The target is an anti-sigma factor antagonist from a Bacillota bacterium.

Target sequence: MKIDVRVIGRVLVVDILGELDLNTAPSFRDVVEEQLDANPDINDILLVMRYVTFIDSSGLGVILGRYKRLRPHGGNVIVAAPSPQARKALELSGLAGIIPICDTEDEAWAKAVGV

Starting binder: MRRRRLSKRRLTRLADELLEVMLLAYKGDIEAAEKLAEEAIAEYGLDPPEARELFSIVSEVYEKVKKGELTKEEFNEFIFELFDKFMELLEEAQ

Modelled complex:
């Protein structure tokens, strides 16, 4: 798994490449938590999942954990441009009914910044 | 008499299956939900305490679906509950 992060305004953009599963989910959690701790003004996480090749309940769980962290402050987790495999996993898990899924990064960005 | 514990890998696979069971039940595909739940019980058993805890959450969803009392918001809360319990159990597992 490769994970790239950058903070743009109040949005943490997280780009995930590869597998988000039992073996890699702790690394995802730790990287994102470090950014949230360092940047308390972050309100939303934009997850770019274009190149996610596999995701299981461990991966889904760490995504939902970040969602739960942000929700008390009115923040959101938004999935952008998910691969077919990532979209299927989000749909089959029921998370597609909880977190927004956008077909493109532009659509997701608009949702994250409130436009 | 010692209760059998699930490995992290088997616990994760069980959680994957139980999420599908819950979704099938919520969508009204009760027969498919029951079949998958029976397969999960056959594969994992009910002796592991982790399995019993996760199945308990799924059973609650199933009962509410049968009564026609489960809203989308309530279902989302059960999804959160399943993931919360799963992640807790995963932390404790080998």
């Amino acid at each position: 798994m490769k994970i790239d992060v950058r903070v743009i305004g109040r949005v943490l953009v997280v780009d995930i490449l590869g597998e988000l599963d039992l073996n890699t989910a702790p690394s995802f959690r730790d990287v994102v938590e470090e950014q949230l701790d360092a940047n308390p003004d972050i309100n939303d996480i934009l997850l770019v999942m274009r190149y996610v090749t596999f995701i299981d309940s461990s991966g889904l769980g760490v995504i939902l954990g970040r969602y739960k962290r942000l929700r008390p402050h009115g923040g959101n987790v938004i999935v952008a441009a998910p691969s077919p495999q990532a979209r299927k996993a989000l749909e089959l898990s029921g998370l597609a009914g909880i977190i927004p899924i956008c077909d493109t990064e532009d659509e997701a960005w608009a949702k994250a910044v409130g436009v | 008499m010692r209760r059998r514990r699930l490995s992290k890998r088997r616990l994760t696979r069980l959680a994957d299956e139980l999420l599908e069971v819950m979704l099938l039940a919520y969508k009204g595909d009760i027969e498919a939900a029951e079949k998958l739940a029976e397969e999960a019980i056959a594969e994992y058993g009910l002796d592991p305490p982790e399995a019993r805890e996760l199945f308990s959450i799924v059973s609650e969803v199933y009962e509410k679906v049968k009564k026609g009392e489960l809203t989308k918001e309530e279902f989302n809360e059960f999804i959160f509950e399943l993931f919360d319990k799963f992640m807790e159990l995963l932390e404790e597992a080998q």

All structures and binding effects described here were computed, and none was measured.

## Mutant 1: Phe86→Leu

With Phe86→Leu in the binder's helix 4, predicted binding deteriorated sharply. The phenylalanine ring had rested against the target's Ser57 and Ser58, whereas leucine kept only Ser57, probably being too small to cover both. A new contact between binder Leu23 and target Ser93 did not compensate, and the starting design remained the current lead.

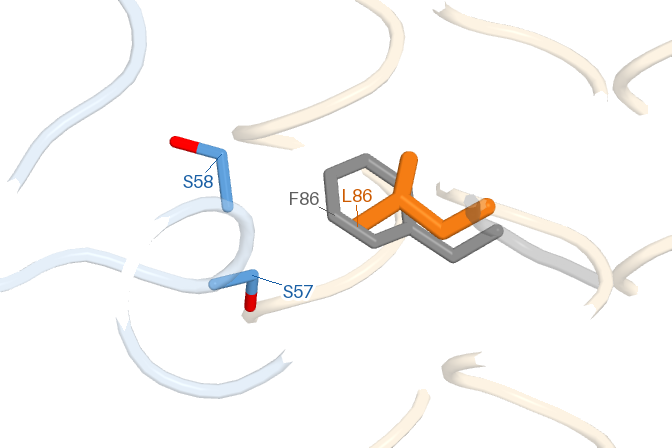
Phe86→Leu beside target Ser57 and Ser58, with the old side chain gray, the new one orange and target residues blue. Each close-up shows one of several predicted models, with close polar atoms joined by dashes; the text counts only contacts that most of the models share.

## Mutant 2: Ala15→Ile

The next mutation was Ala15→Ile in helix 1: modelled binding improved, making this the current lead. Both side chains only grazed target Ser57, so the benefit may have been indirect. Binder Asn76 gained a hydrogen bond to the backbone of target Gly97, and binder Phe83 reached target Ser93. Meanwhile, binder Asp16 lost its backbone-mediated hydrogen bonds with target Ser57, and binder Leu23 eased away from target Leu92.

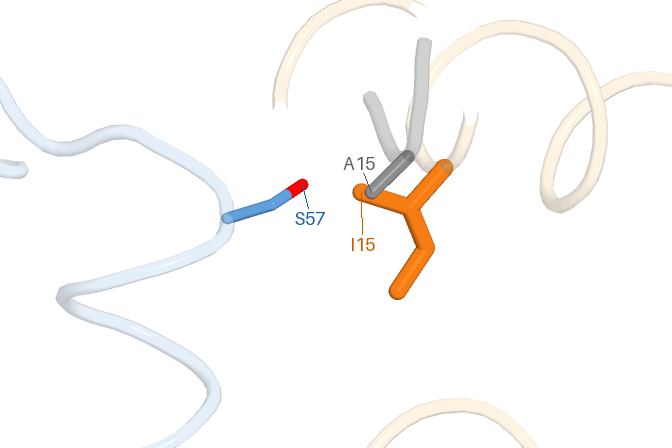
Ala15→Ile next to target Ser57.

## Mutant 3: Leu23→Tyr

Leu23→Tyr modified helix 1, and predicted affinity held about steady. Leucine had skimmed the target's Leu92, Ser93 and Gly94, while the larger tyrosine settled against Leu92. Binder Ile15 and Asp16 engaged target Ser57 more closely, but helix 4 lost contacts with the target's Arg71, Ser93 and Gly97. Gains and losses may have cancelled, and the mutation was not kept.

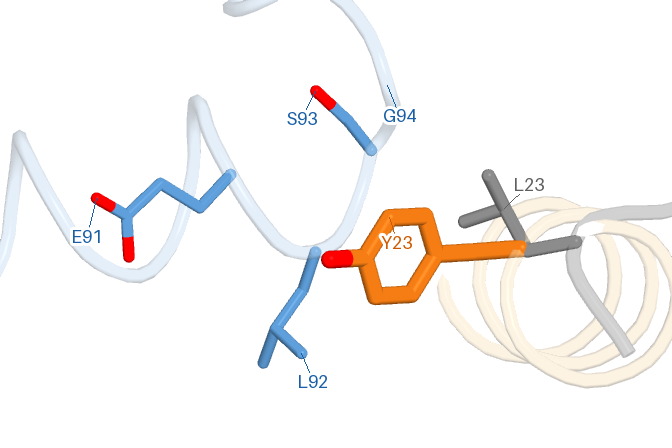
Leu23→Tyr with target Glu91, Leu92, Ser93 and Gly94.

## Mutant 4: Phe83→Gln

For Phe83→Gln, computed binding strength was far below that of the current lead. From helix 4, the ring had nestled among the target's Ser57, Leu60, Gly61, Leu64, Ser93 and Leu95. With glutamine, the binder could not be placed reliably. A polar amide is presumably a poor substitute in such a leucine-rich pocket.

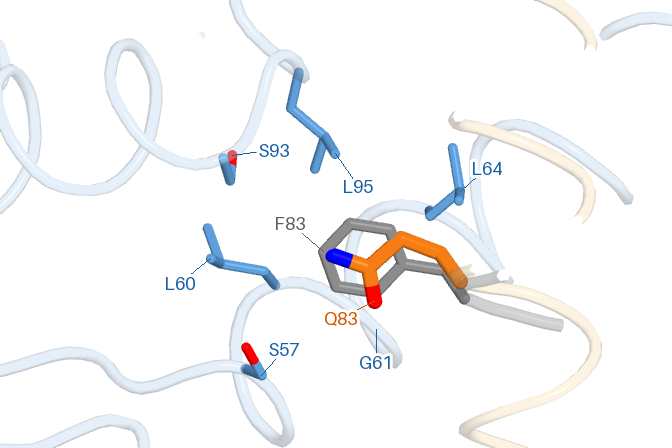
Phe83→Gln among target residues including Leu60, Leu64 and Leu95.

## Mutant 5: Asp16→Ile

With Asp16→Ile in helix 1, binding was predicted to weaken greatly. Aspartate had hydrogen-bonded to target Ser57, which isoleucine merely brushed. A hydrocarbon side chain cannot accept a hydrogen bond, which likely accounted for the loss.

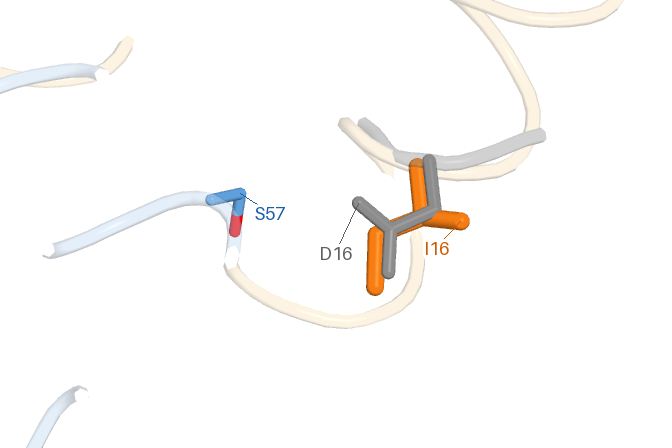
Asp16→Ile beside target Ser57.

## Mutant 6: Leu90→Ile

Next came Leu90→Ile in helix 4: modelled binding worsened. Both isomers lay against Leu22 in a target loop, so the contacts did not explain the drop. Isoleucine branches closer to the backbone and may have fitted this helical position less well.

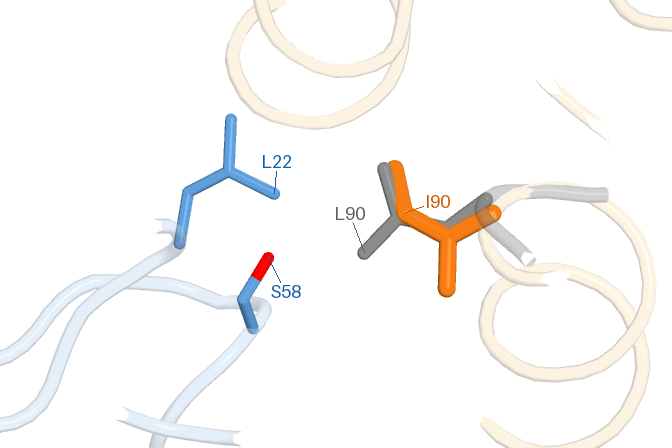
Leu90→Ile near target Leu22 and Ser58.

## Mutant 7: Asp84→Gly

Asp84→Gly altered helix 4, and predicted affinity fell. The salt bridge to target Lys68 disappeared with no lasting contact in its place, and binder Asn76 lost its hydrogen bond to target Gly97. The missing charge probably mattered, and glycine may also have loosened the helix.

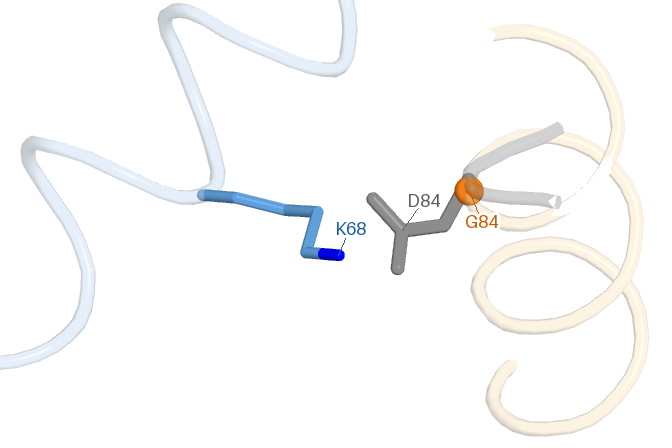
Asp84→Gly opposite target Lys68.

## Mutant 8: Asp84→His

For Asp84→His, computed binding was much weaker than for the current lead. Histidine still reached target Lys68, but through a hydrogen bond instead of a salt bridge. Together with the glycine result, this suggested that the negative charge itself was valuable here.

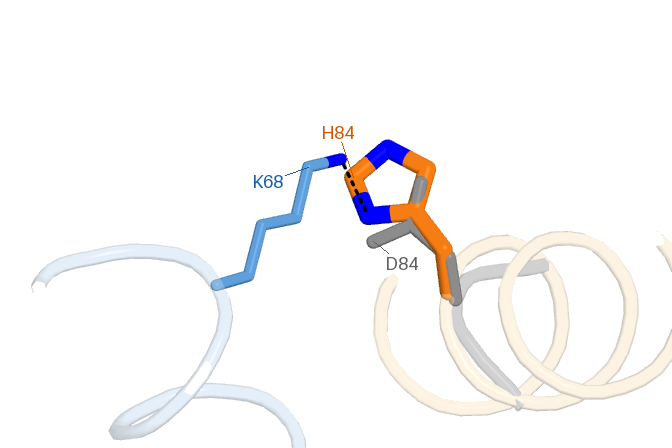
Asp84→His opposite target Lys68.

## Mutant 9: Phe83→Ser

With Phe83→Ser, predicted binding deteriorated severely, and no trustworthy bound arrangement emerged. Small, polar serine could hardly be expected to replace the ring's contacts with the target's Leu60, Leu64 and Leu95.

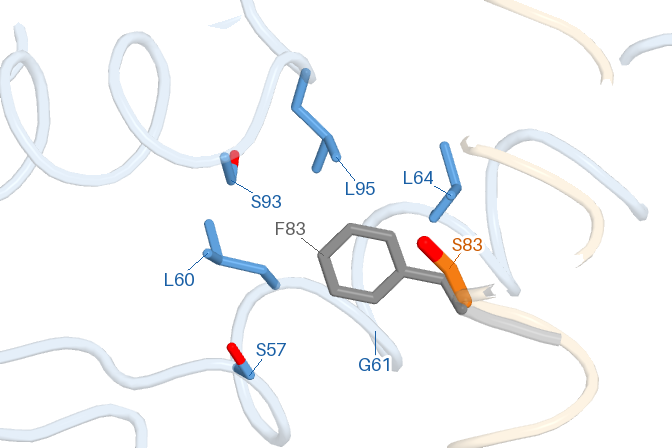
Phe83→Ser laid onto the earlier design's pose, with target residues including Leu60, Leu64 and Leu95.

## Mutant 10: Phe83→Ala

Phe83→Ala followed: modelled binding was far worse, and the binder's placement was again uncertain. Alanine is nonpolar and suits helices, so polarity alone could not explain the results at this position. The likelier common cause was the loss of a large hydrophobic group from the pocket.

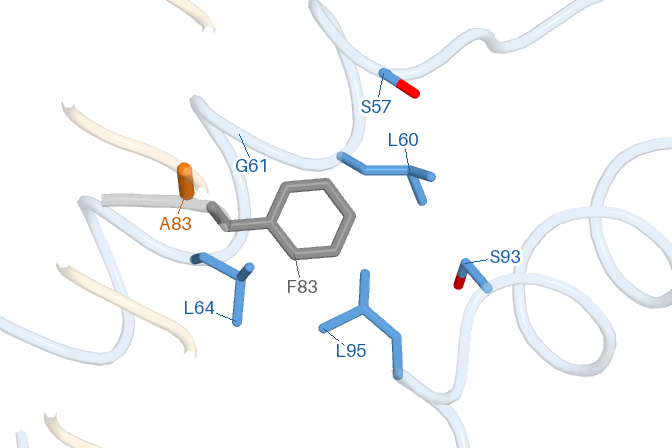
Phe83→Ala with target residues including Leu60, Gly61 and Leu64.

## Mutant 11: Phe80→Ile

Phe80→Ile changed helix 4, and predicted affinity rose. Isoleucine kept the contacts with the target's Leu64, Lys68 and Ile98 but gave up Tyr67 and Arg71. That alone did not explain the gain, though a compact aliphatic group may have fitted more comfortably. The mutation joined Ala15→Ile in the current lead.

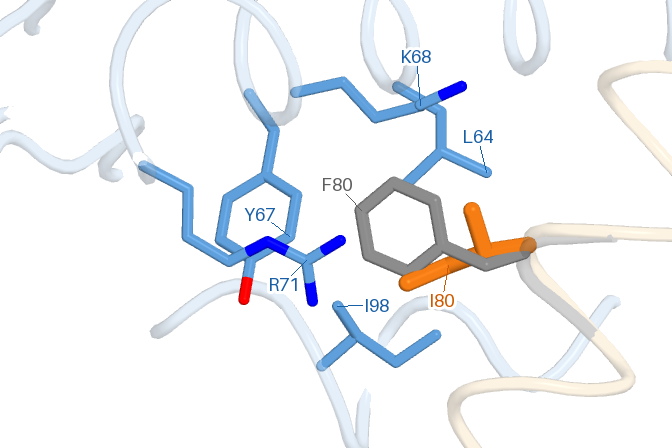
Phe80→Ile with target Leu64, Tyr67, Lys68, Arg71 and Ile98.

## Mutant 12: Phe75→Tyr

For Phe75→Tyr in helix 4, computed binding was roughly level with the current lead. Phenylalanine had made no consistent contact with the target, and tyrosine only just reached target Gly94. Binder Leu23 lost its contact with that glycine, and binder Glu77 its salt bridge to target Arg71, at no evident net cost. Phe75 stayed.

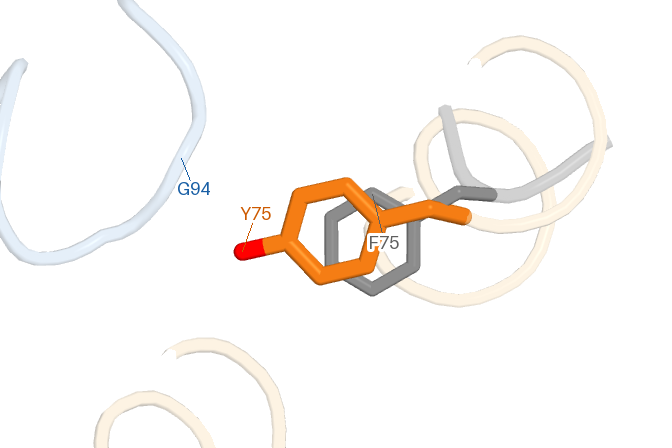
Phe75→Tyr near target Gly94.

## Mutant 13: Asn76→Phe

With Asn76→Phe in helix 4, binding was expected to weaken. Asparagine had touched target Ile98 and hydrogen-bonded to the backbone of target Gly97. Phenylalanine lay against both but could not make that bond, and nonpolar contact was apparently an inadequate replacement.

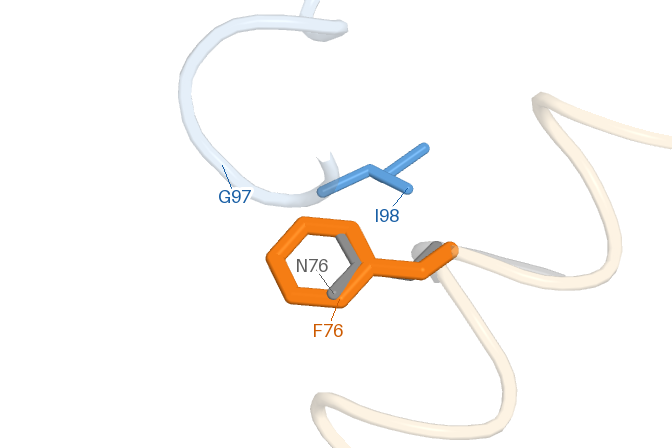
Asn76→Phe beside target Gly97 and Ile98.

## Mutant 14: Thr12→Ile

Then came Thr12→Ile in helix 1: modelled binding improved. Threonine had sat against target Asp56, whereas isoleucine met target Leu22, plausibly a favorable hydrophobic pairing. Binder Leu90 also picked up target Ser58. This mutant became the current lead.

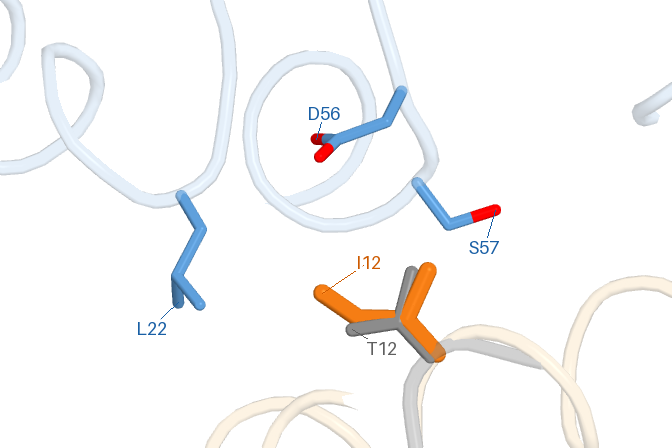
Thr12→Ile with target Leu22, Asp56 and Ser57.

## Mutant 15: Ile15→Ala

Ile15→Ala restored the original residue, and predicted affinity fell. The faint touch on target Ser57 vanished, binder Leu23 lost the target's Leu92 and Gly94, and binder Phe83 lost target Ser93. Binder Ile79 and Met87 gained target Gly94 and Ser58, respectively, but seemingly to less effect. Ile15 was retained, and both comparisons suggested that it helped position other residues.

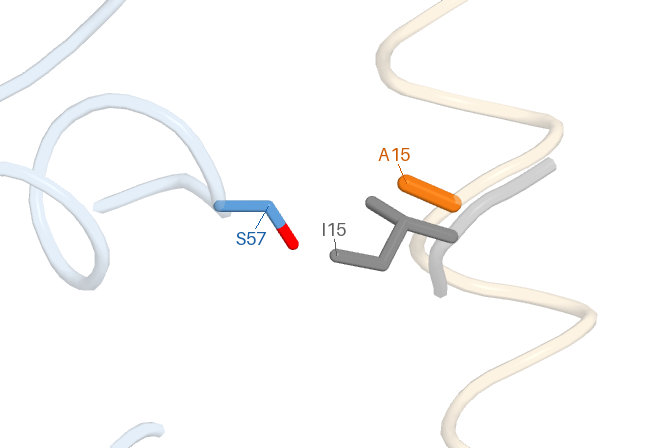
Ile15→Ala next to target Ser57.

## Mutant 16: Arg9→Lys

For Arg9→Lys in helix 1, computed binding was about equal to that of the current lead. Neither residue engaged the target persistently, and the positive charge was preserved, so there was probably little to change. Arg9 stayed.

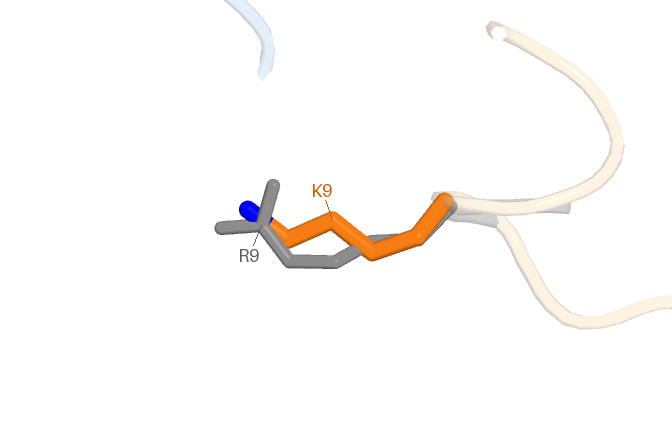
Arg9→Lys, with no target residue near enough to draw.

## The best design

The best design was mutant 14, carrying Thr12→Ile, Ala15→Ile and Phe80→Ile. It was predicted to bind far better than the starting binder, with a confidently modelled interface.

Final binder: MRRRRLSKRRLIRLIDELLEVMLLAYKGDIEAAEKLAEEAIAEYGLDPPEARELFSIVSEVYEKVKKGELTKEEFNEFIIELFDKFMELLEEAQ

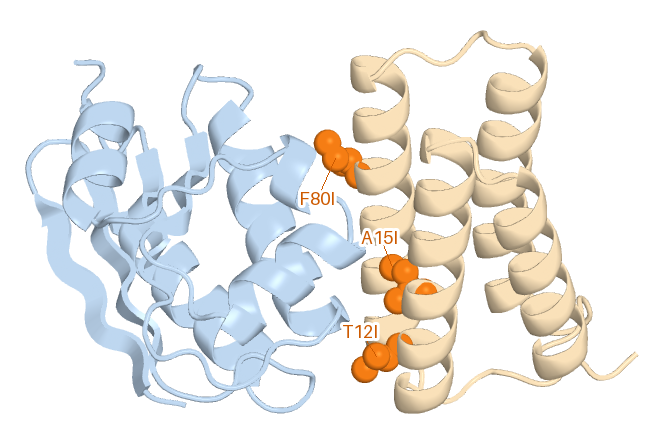
The final complex, with the target pale blue, the binder pale orange and the mutated side chains as orange spheres.

## What this target wants

The predictions favored a large hydrophobic anchor at binder position 83, where phenylalanine sat among the target's Leu60, Leu64 and Leu95. Around it, they preferred the Phe86 ring over target Ser57 and Ser58, compact Ile80 against target Leu64 and Ile98, and Ile12 and Leu90 against target Leu22. Binder Ile15 helped despite little direct contact.

They also favored specific polar partners: binder Asp16 for target Ser57, binder Asn76 for the backbone of target Gly97, and negatively charged binder Asp84 for target Lys68.

On this computed evidence, the things to avoid in the binder were small or polar residues at 83, hydrophobic replacements at 16 and 76, loss of the charge at 84, leucine at 86 and isoleucine at 90.